# Side-chain swaps in a minibinder for 8-oxo-dGTP diphosphatase

The target is 8-oxo-dGTP diphosphatase from Bacillota, or possibly one domain of it.

Target sequence: MNAAERTVAAVKGVIVNEGKILMVQRSAQDETGAGSWECPGGKIDFGEELEAALVREIREETGITVQVENILYASSFQTDPSRQVVLLTYLCRTQEQDVTLSPEHAHYLWASKEQAKRKMPAAILEDFEKHGVFELREWENE

Starting binder: SESEEEKLRRIAEEGSDNEFYQAMEAQYYALVGDPGFDAAKFESLFNRLDKELDEGDESLEEEIQALKTELVQIVIDALKAKAAAQQ

This is the structural model for those sequences.
């Protein structure tokens, strides 16, 4: 048994506004995911409630405030042989479109469904398809 | 048994848009900074591709395919230059 084996929890937000979702692109200096497009979010702190962690991470990364609606799905993956991430993905809403990125992300995009399908990593695309994320009513411009 | 060059050309001609985007982004970030990689030309063509895919106009299909082919050629040329420099 490896005493260094760890499971960590992370939260991500599918942040909808006017028929689009917010995607952010990891910077070129990222060691494991340079240039990858993703939904905003991050690891929770010990003792932190899940939705509060999500609001905090989104604010830190993008400068916007969101309302967390509901969980969409949970998933898990390993980042290396000794580290597993349990990921909880939530639906979020906002009226704020003016994004100010923190340094770990180089670009952002309010993505249409088709832009999201093209740009997101294949594993995330599969999760969105499996869990009906592309079928949400929020993609309709209302 | 499929070479990297053969794989990239197949993805450009037969792959989904997602498969193509993932392959091109991976290659871009692996090659940016290498002297054999024309990053400015790649970026210009990729931005055109992105815009034309957003328009969704069937009349652009031949131009879209030409852009994909040209992007792959830039990557292939850079990979060959990198391999030659390492020998």
């Amino acid at each position: 048994m490896n005493a260094a084996e760890r499971t960590v929890a992370a939260v991500k937000g599918v942040i909808v506004n006017e028929g689009k979702i917010l995607m952010v692109q990891r910077s070129a200096q990222d060691e494991t995911g340079a240039g990858s497009w993703e939904c905003p979010g991050g690891k929770i702190d010990f003792g932190e409630e899940l939705e509060a962690a999500l609001v905090r991470e989104i604010r830190e990364e993008t400068g916007i405030t969101v309302q967390v609606e509901n969980i969409l799905y949970a998933s898990s993956f390993q980042t290396d042989p000794s580290r597993q991430v349990v990921l909880l993905t939530y639906l979020c809403r906002t009226q704020e479109q003016d994004v100010t990125l923190s340094p770990e992300h180089a670009h952002y995009l309010w993505a249409s469904k088709e832009q999201a399908k093209r740009k997101m990593p294949a594993a995330i695309l599969e999760d969105f398809e499996k869990h009906g994320v592309f079928e949400l009513r929020e993609w309709e411009n209302e | 048994s499929e070479s990297e060059e053969e794989k990239l050309r197949r993805i450009a001609e037969e792959g989904s848009d997602n498969e193509f985007y993932q392959a091109m982004e991976a290659q871009y970030y692996a090659l940016v900074g290498d002297p054999g990689f024309d990053a400015a030309k790649f970026e210009s063509l990729f931005n055109r591709l992105d815009k034309e895919l957003d328009e969704g106009d069937e009349s652009l299909e031949e131009e879209i395919q030409a852009l994909k082919t040209e992007l792959v050629q830039i990557v292939i040329d850079a990979l060959k230059a990198k391999a030659a420099a390492q020998q």

Every structure and every effect on binding described here comes from computation, and none has been measured.

## Around the target's K119

Step 1 makes the swap Q22→N in the binder's helix 2, where glutamine hydrogen-bonds to the backbone of target K119 and M120. Predicted binding is essentially unchanged. The shorter amide keeps the bond to M120 and trades K119 for the backbone of target A122, apparently an even exchange. The starting design remains the parent, the best design so far and the basis for the next step.

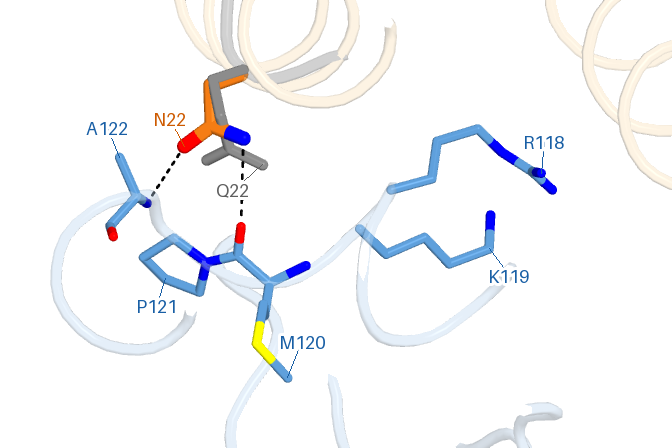
Q22→N beside target R118 to A122, with the old side chain in gray, the new one in orange and the target's residues in blue. These views use one predicted model apiece and draw its polar contacts as dashes; the text follows the consensus of the predictions, so the two can differ.

Step 2 tries D50→V in helix 3, replacing an aspartate that forms salt bridges with target R118 and K119. Predicted affinity falls sharply, and the variant cannot be placed reliably on the target. Valine has no charge to offer these basic side chains, so the loss of ion pairing is the likely cause. The parent is kept.

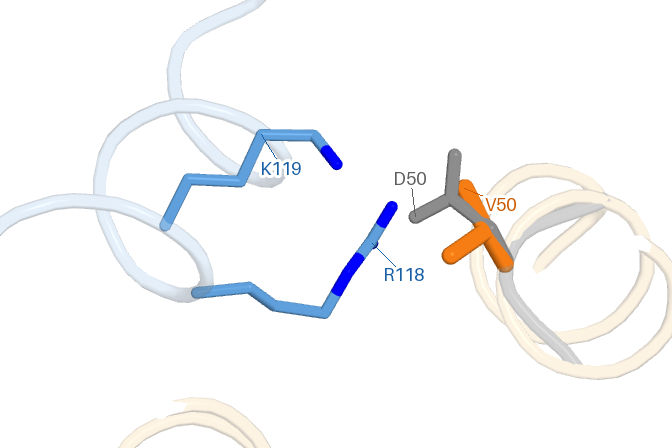
D50→V laid onto the parent's pose, with target R118 and K119.

## Along the binder's helix 2

Step 3 combines N18→W with Y29→W. Binder N18 hydrogen-bonds to the backbone of target K117, R118 and M120 and rests against L125, while binder Y29 bonds to target Q25 and lies over A28, A34 and G35. Predicted binding is greatly reduced, with no dependable pose, and the pair is discarded. An indole probably cannot fit where a small amide meets the target's main chain, although either swap could be responsible.

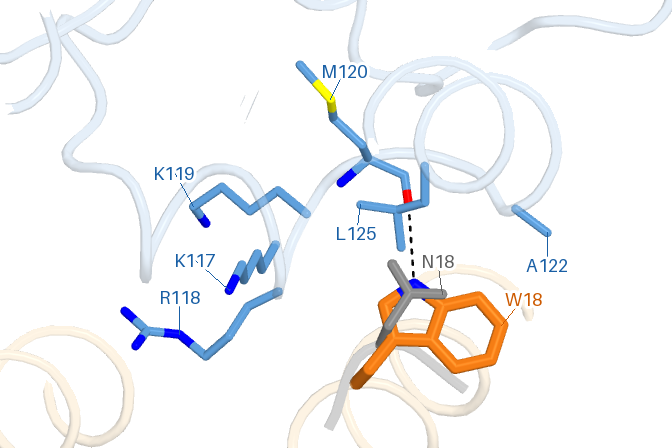
N18→W among target K117 to M120, A122 and L125.

In step 4, Q22→D alters the binder's link to the target backbone at K119 and M120, and Y29→R replaces the ring that covers target A28, A34 and G35. The result is a steep fall in predicted affinity and an uncertain binding mode, so neither is kept. Aspartate cannot donate a hydrogen bond to a backbone carbonyl, and arginine is a flexible, charged substitute for an aromatic ring. Both explanations are plausible, and this step cannot separate them.

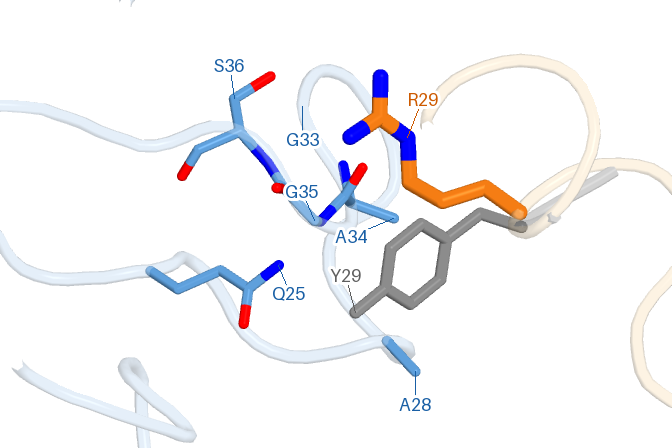
Y29→R superimposed on the parent's pose, near target Q25, A28 and G33 to S36.

Step 5 changes only D17→V, at a binder residue that lies against target R118. Predicted affinity drops far below the parent's, and no trustworthy complex emerges. Although the aspartate makes no salt bridge, its charge may still complement the arginine, and a β-branched valine is also poorly suited to a helix. The aspartate stays.

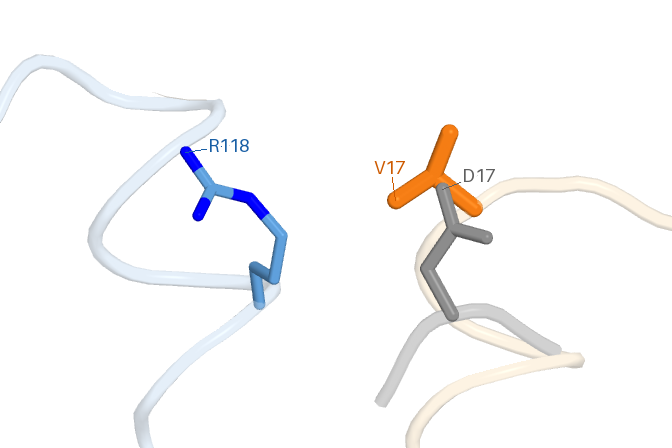
D17→V next to target R118.

## Across helices 2 and 3

Step 6 brings together Q22→L, L53→N and D54→F. Binder Q22 bonds to the target backbone and L53 leans on target R118, while D54 pairs with that arginine and both touches and hydrogen-bonds to target Q115. Predicted binding is much reduced, and the variant, which finds no convincing pose, is set aside. Each swap reverses the polarity of its site, so any of them could spoil the chemical match.

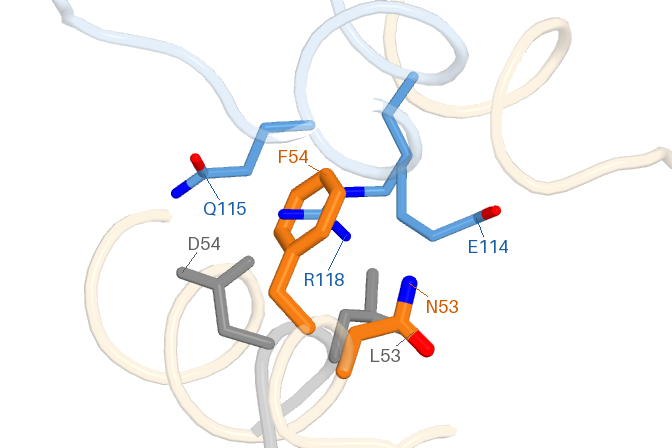
D54→F and L53→N placed on the parent's pose, with target E114, Q115 and R118.

Step 7 tests N18→Y alone, at the binder asparagine that bonds to the main chain of target K117, R118 and M120. Predicted affinity falls steeply, leaving the pose unresolved and the parent in place. This time the loss belongs to position 18. Like the earlier tryptophan, tyrosine is probably too bulky, and its distant hydroxyl cannot reproduce the bonding of a compact amide.

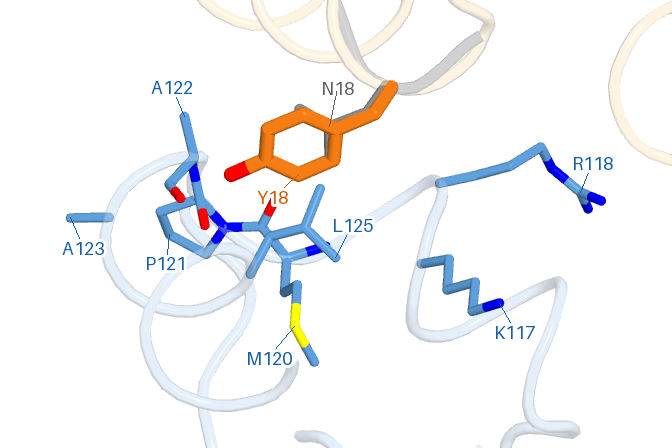
N18→Y overlaid on the parent's pose, among target K117, R118, M120 to A123 and L125.

Step 8 applies D17→N, D50→Y and D54→P to binder aspartates that all contact target R118, with D50 also reaching K119 and D54 reaching Q115. A large fall in predicted affinity follows, without a credible pose, and the swaps are dropped. Together they strip negative charge from around the arginine, and proline may also distort helix 3. Their separate costs are unknown.

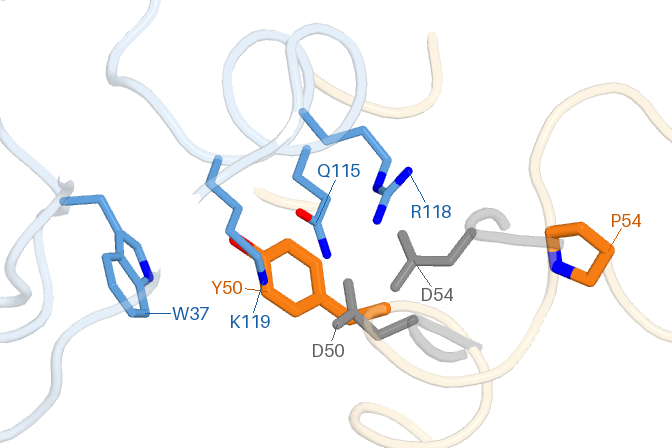
D54→P and D50→Y laid onto the parent's pose, with target W37, Q115, R118 and K119.

Step 9 introduces Y21→A, Q22→H and E25→L. In the parent, binder Y21 lies against target R118 and K119, Q22 bonds to the neighbouring target backbone, and E25 hydrogen-bonds to target W37. Predicted binding is severely reduced, and no pose can be trusted. Removing the tyrosine ring may leave a gap beside the long basic side chains, but the other swaps could contribute. The starting design is still the parent.

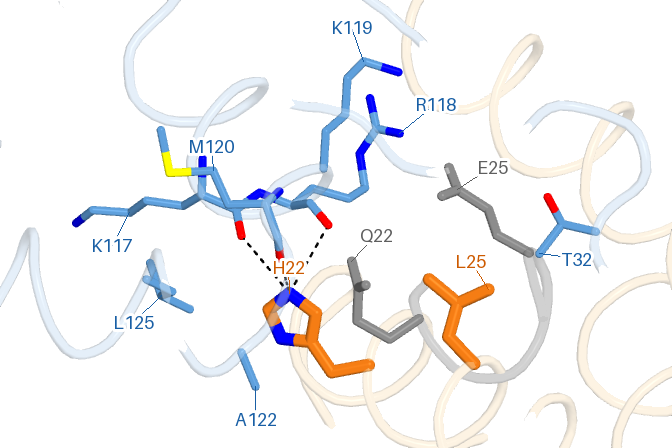
Q22→H and E25→L, with target T32, K117 to M120, A122 and L125.

## The periphery and the target's G35

Step 10 pairs V32→K, in a binder loop, with V75→I in helix 4. Neither valine touches the target consistently. Predicted affinity rises, and this variant becomes the parent. The new side chains make no lasting contact either, so the interface does not explain the gain. An indirect effect on the binder's fold is possible, and it cannot be assigned to either swap.

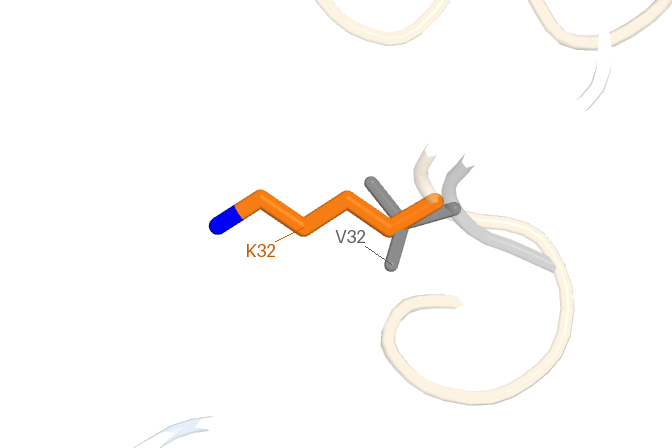
V32→K, with no target residue near enough to be drawn.

Step 11 makes the single swap E25→I. In the current parent, this binder glutamate rests on target G35, without its earlier bond to W37. Predicted binding is improved, and the isoleucine is carried forward. It also rests on G35, while binder Y21 gains a hydrogen bond to target K119 and binder Y29 loses its bond to target Q25. A nonpolar side chain probably covers the glycine better than a carboxylate, which is costly to shield from water. The similar leucine in step 9 came with other swaps that may have masked any benefit.

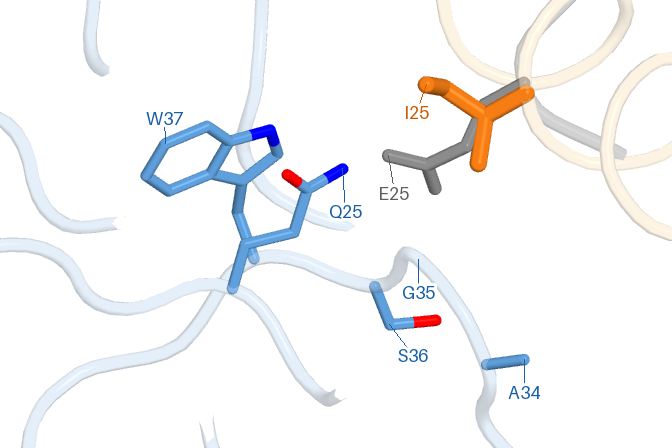
E25→I facing target Q25 and A34 to W37.

## Around the target's R118

Step 12 combines Q22→M, D50→E and L53→R. These affect, respectively, the binder's bonds to the target backbone at K119 and M120, its salt bridges to R118 and K119, and its nonpolar contact with R118. Predicted affinity falls heavily, no reliable pose is found, and the parent stands. Methionine lacks the amide, glutamate moves the charge outward, and arginine puts a positive charge beside the target's own. Any of these may be at fault.

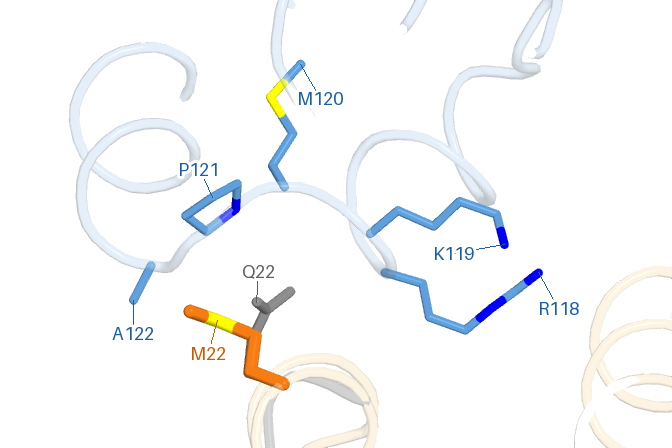
Q22→M superimposed on the parent's pose, beside target R118 to A122.

In step 13 the swaps are Y21→W and D54→L. Binder Y21 lies along target R118 and K119 and now bonds to the lysine, while D54 engages target Q115 and R118. Predicted binding is far weaker and the complex is poorly defined, so both are rejected. Leucine cannot form the aspartate's salt bridge, and the larger indole may not fit the tyrosine's place.

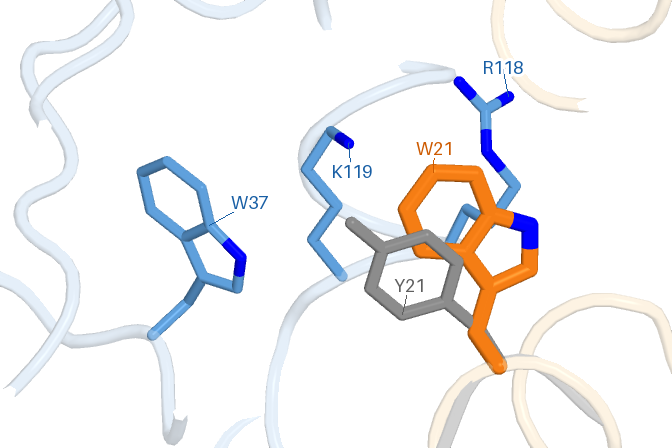
Y21→W placed on the parent's pose, with target W37, R118 and K119.

Step 14 revisits Q22→N, at the link to the backbone of target K119 and M120, and adds D34→E at a binder loop position with no persistent target contact. Predicted affinity drops sharply, with no secure pose, and the parent is retained. Both swaps preserve the functional group and alter only its reach, and the contacts offer no clear explanation for so large a loss.

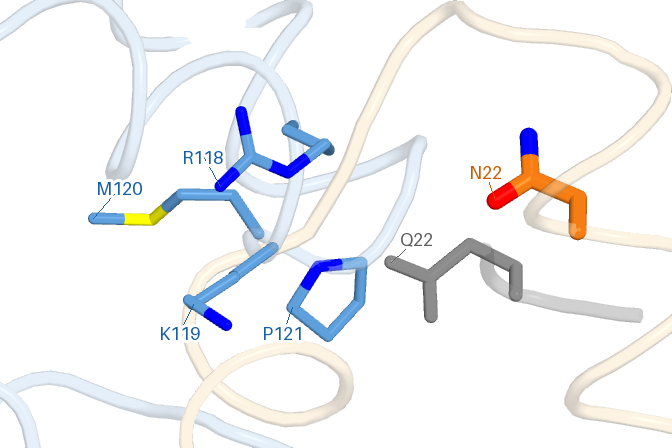
Q22→N overlaid on the parent's pose, near target R118 to P121.

Step 15 makes Y21→A, Y29→F and D54→S. The binder's Y21 contacts target R118 and K119, its Y29 covers target A28, A34 and G35, and its D54 binds target Q115 and R118. Once more predicted binding is greatly reduced, the placement is uncertain, and nothing is carried forward. Losing the ring at 21 or the charge at 54 seems likelier to matter than losing the hydroxyl at 29, which no longer bonds to the target, but none is tested alone.

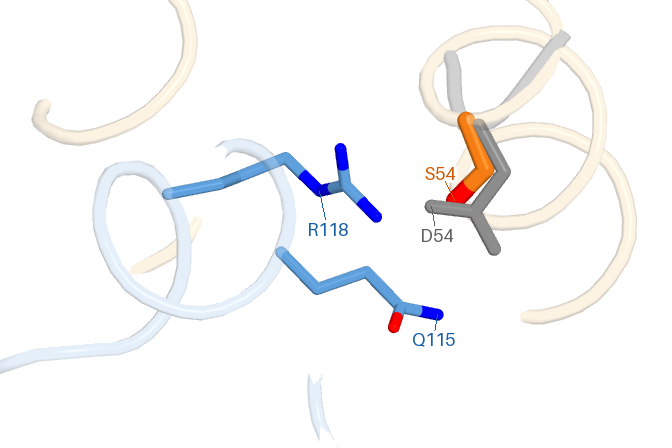
D54→S laid onto the parent's pose, with target Q115 and R118.

## Binder position 22 and its surroundings

Step 16 applies Q22→N by itself to the current parent, whose glutamine still bonds to the backbone of target K119 and M120. Predicted affinity falls markedly, and the parent is unchanged. The asparagine keeps only the M120 bond, without the compensating bond to target A122 seen in step 1. That difference may explain why a once neutral swap is now costly, and Q22→N could by itself account for much of the loss in step 14.

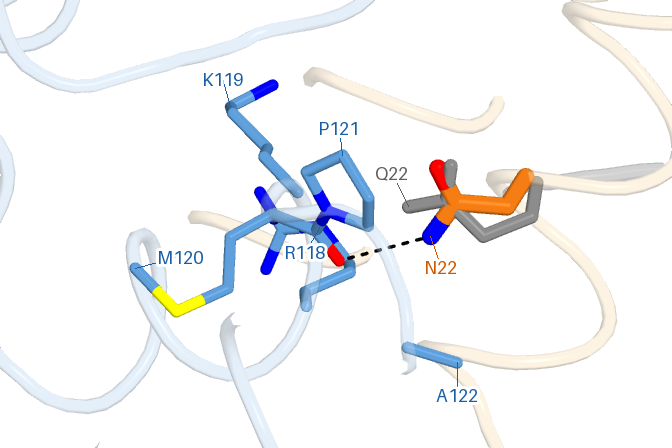
Q22→N alongside target R118 to A122.

Step 17 joins Q22→N to A26→K in helix 2 and K51→E in helix 3. Of the original residues, only Q22 steadily contacts the target, at the backbone of K119 and M120. Predicted binding is improved, and the variant becomes the parent. N22 again bonds only to M120, K26 and E51 make no steady target contact, and binder Y21 now also lies against target W37. Comparison with step 16 credits the added pair, without distinguishing its members. E51 may make the area around binder D50 and D54 more attractive to the basic target surface, though the direct contacts do not establish this.

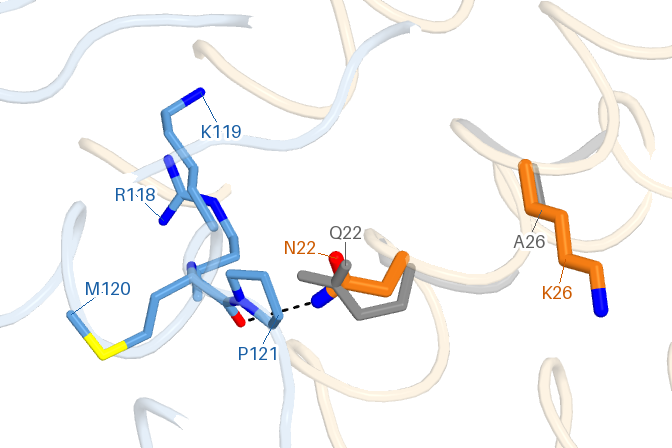
Q22→N and A26→K, with target R118 to P121.

## The assembled interface

The design from step 17 is the best overall. It carries Q22→N, E25→I, A26→K, V32→K, K51→E and V75→I, its interface is modelled with confidence, and its predicted binding is far stronger than that of the starting design.

Final binder: SESEEEKLRRIAEEGSDNEFYNAMIKQYYALKGDPGFDAAKFESLFNRLDEELDEGDESLEEEIQALKTELVQIIIDALKAKAAAQQ

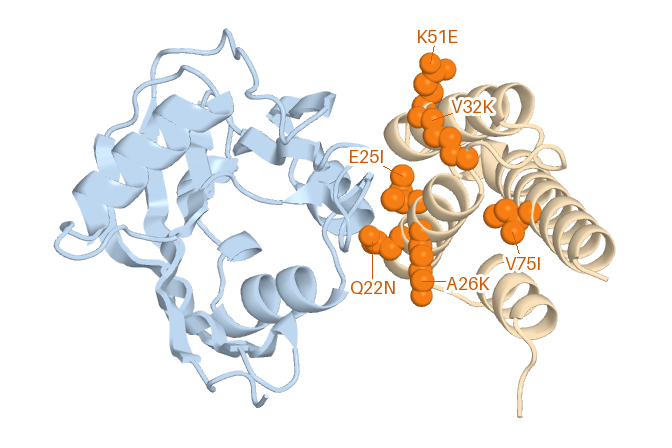
The whole final complex, with the target in pale blue, the binder in pale orange and the side chains that differ from the start as orange spheres.

The predictions favor a binder that surrounds target R118 and K119 with both negative charge and close packing. Aspartates at binder positions 50 and 54 supply the salt bridges, with D54 also bonding to target Q115. D17 and L53 flank the arginine, and Y21 lies against both basic residues and target W37. Single swaps support keeping D17 and D50, whereas the case for Y21, L53 and D54 rests on their contacts and on combined swaps.

Against the target backbone from K117 to M120, the predictions favor amides: asparagine at binder position 18, and glutamine or asparagine at 22, the shorter one only in a suitable background. Near target A28, A34 and G35, they favor nonpolar cover from isoleucine at 25 and the retained tyrosine at 29. They disfavor aromatic bulk at 18, valine at 17 or 50, and combinations that remove the acids or the tyrosine ring around R118. Positions outside the contact surface can also raise predicted affinity, so each swap is best judged in the sequence that will carry it.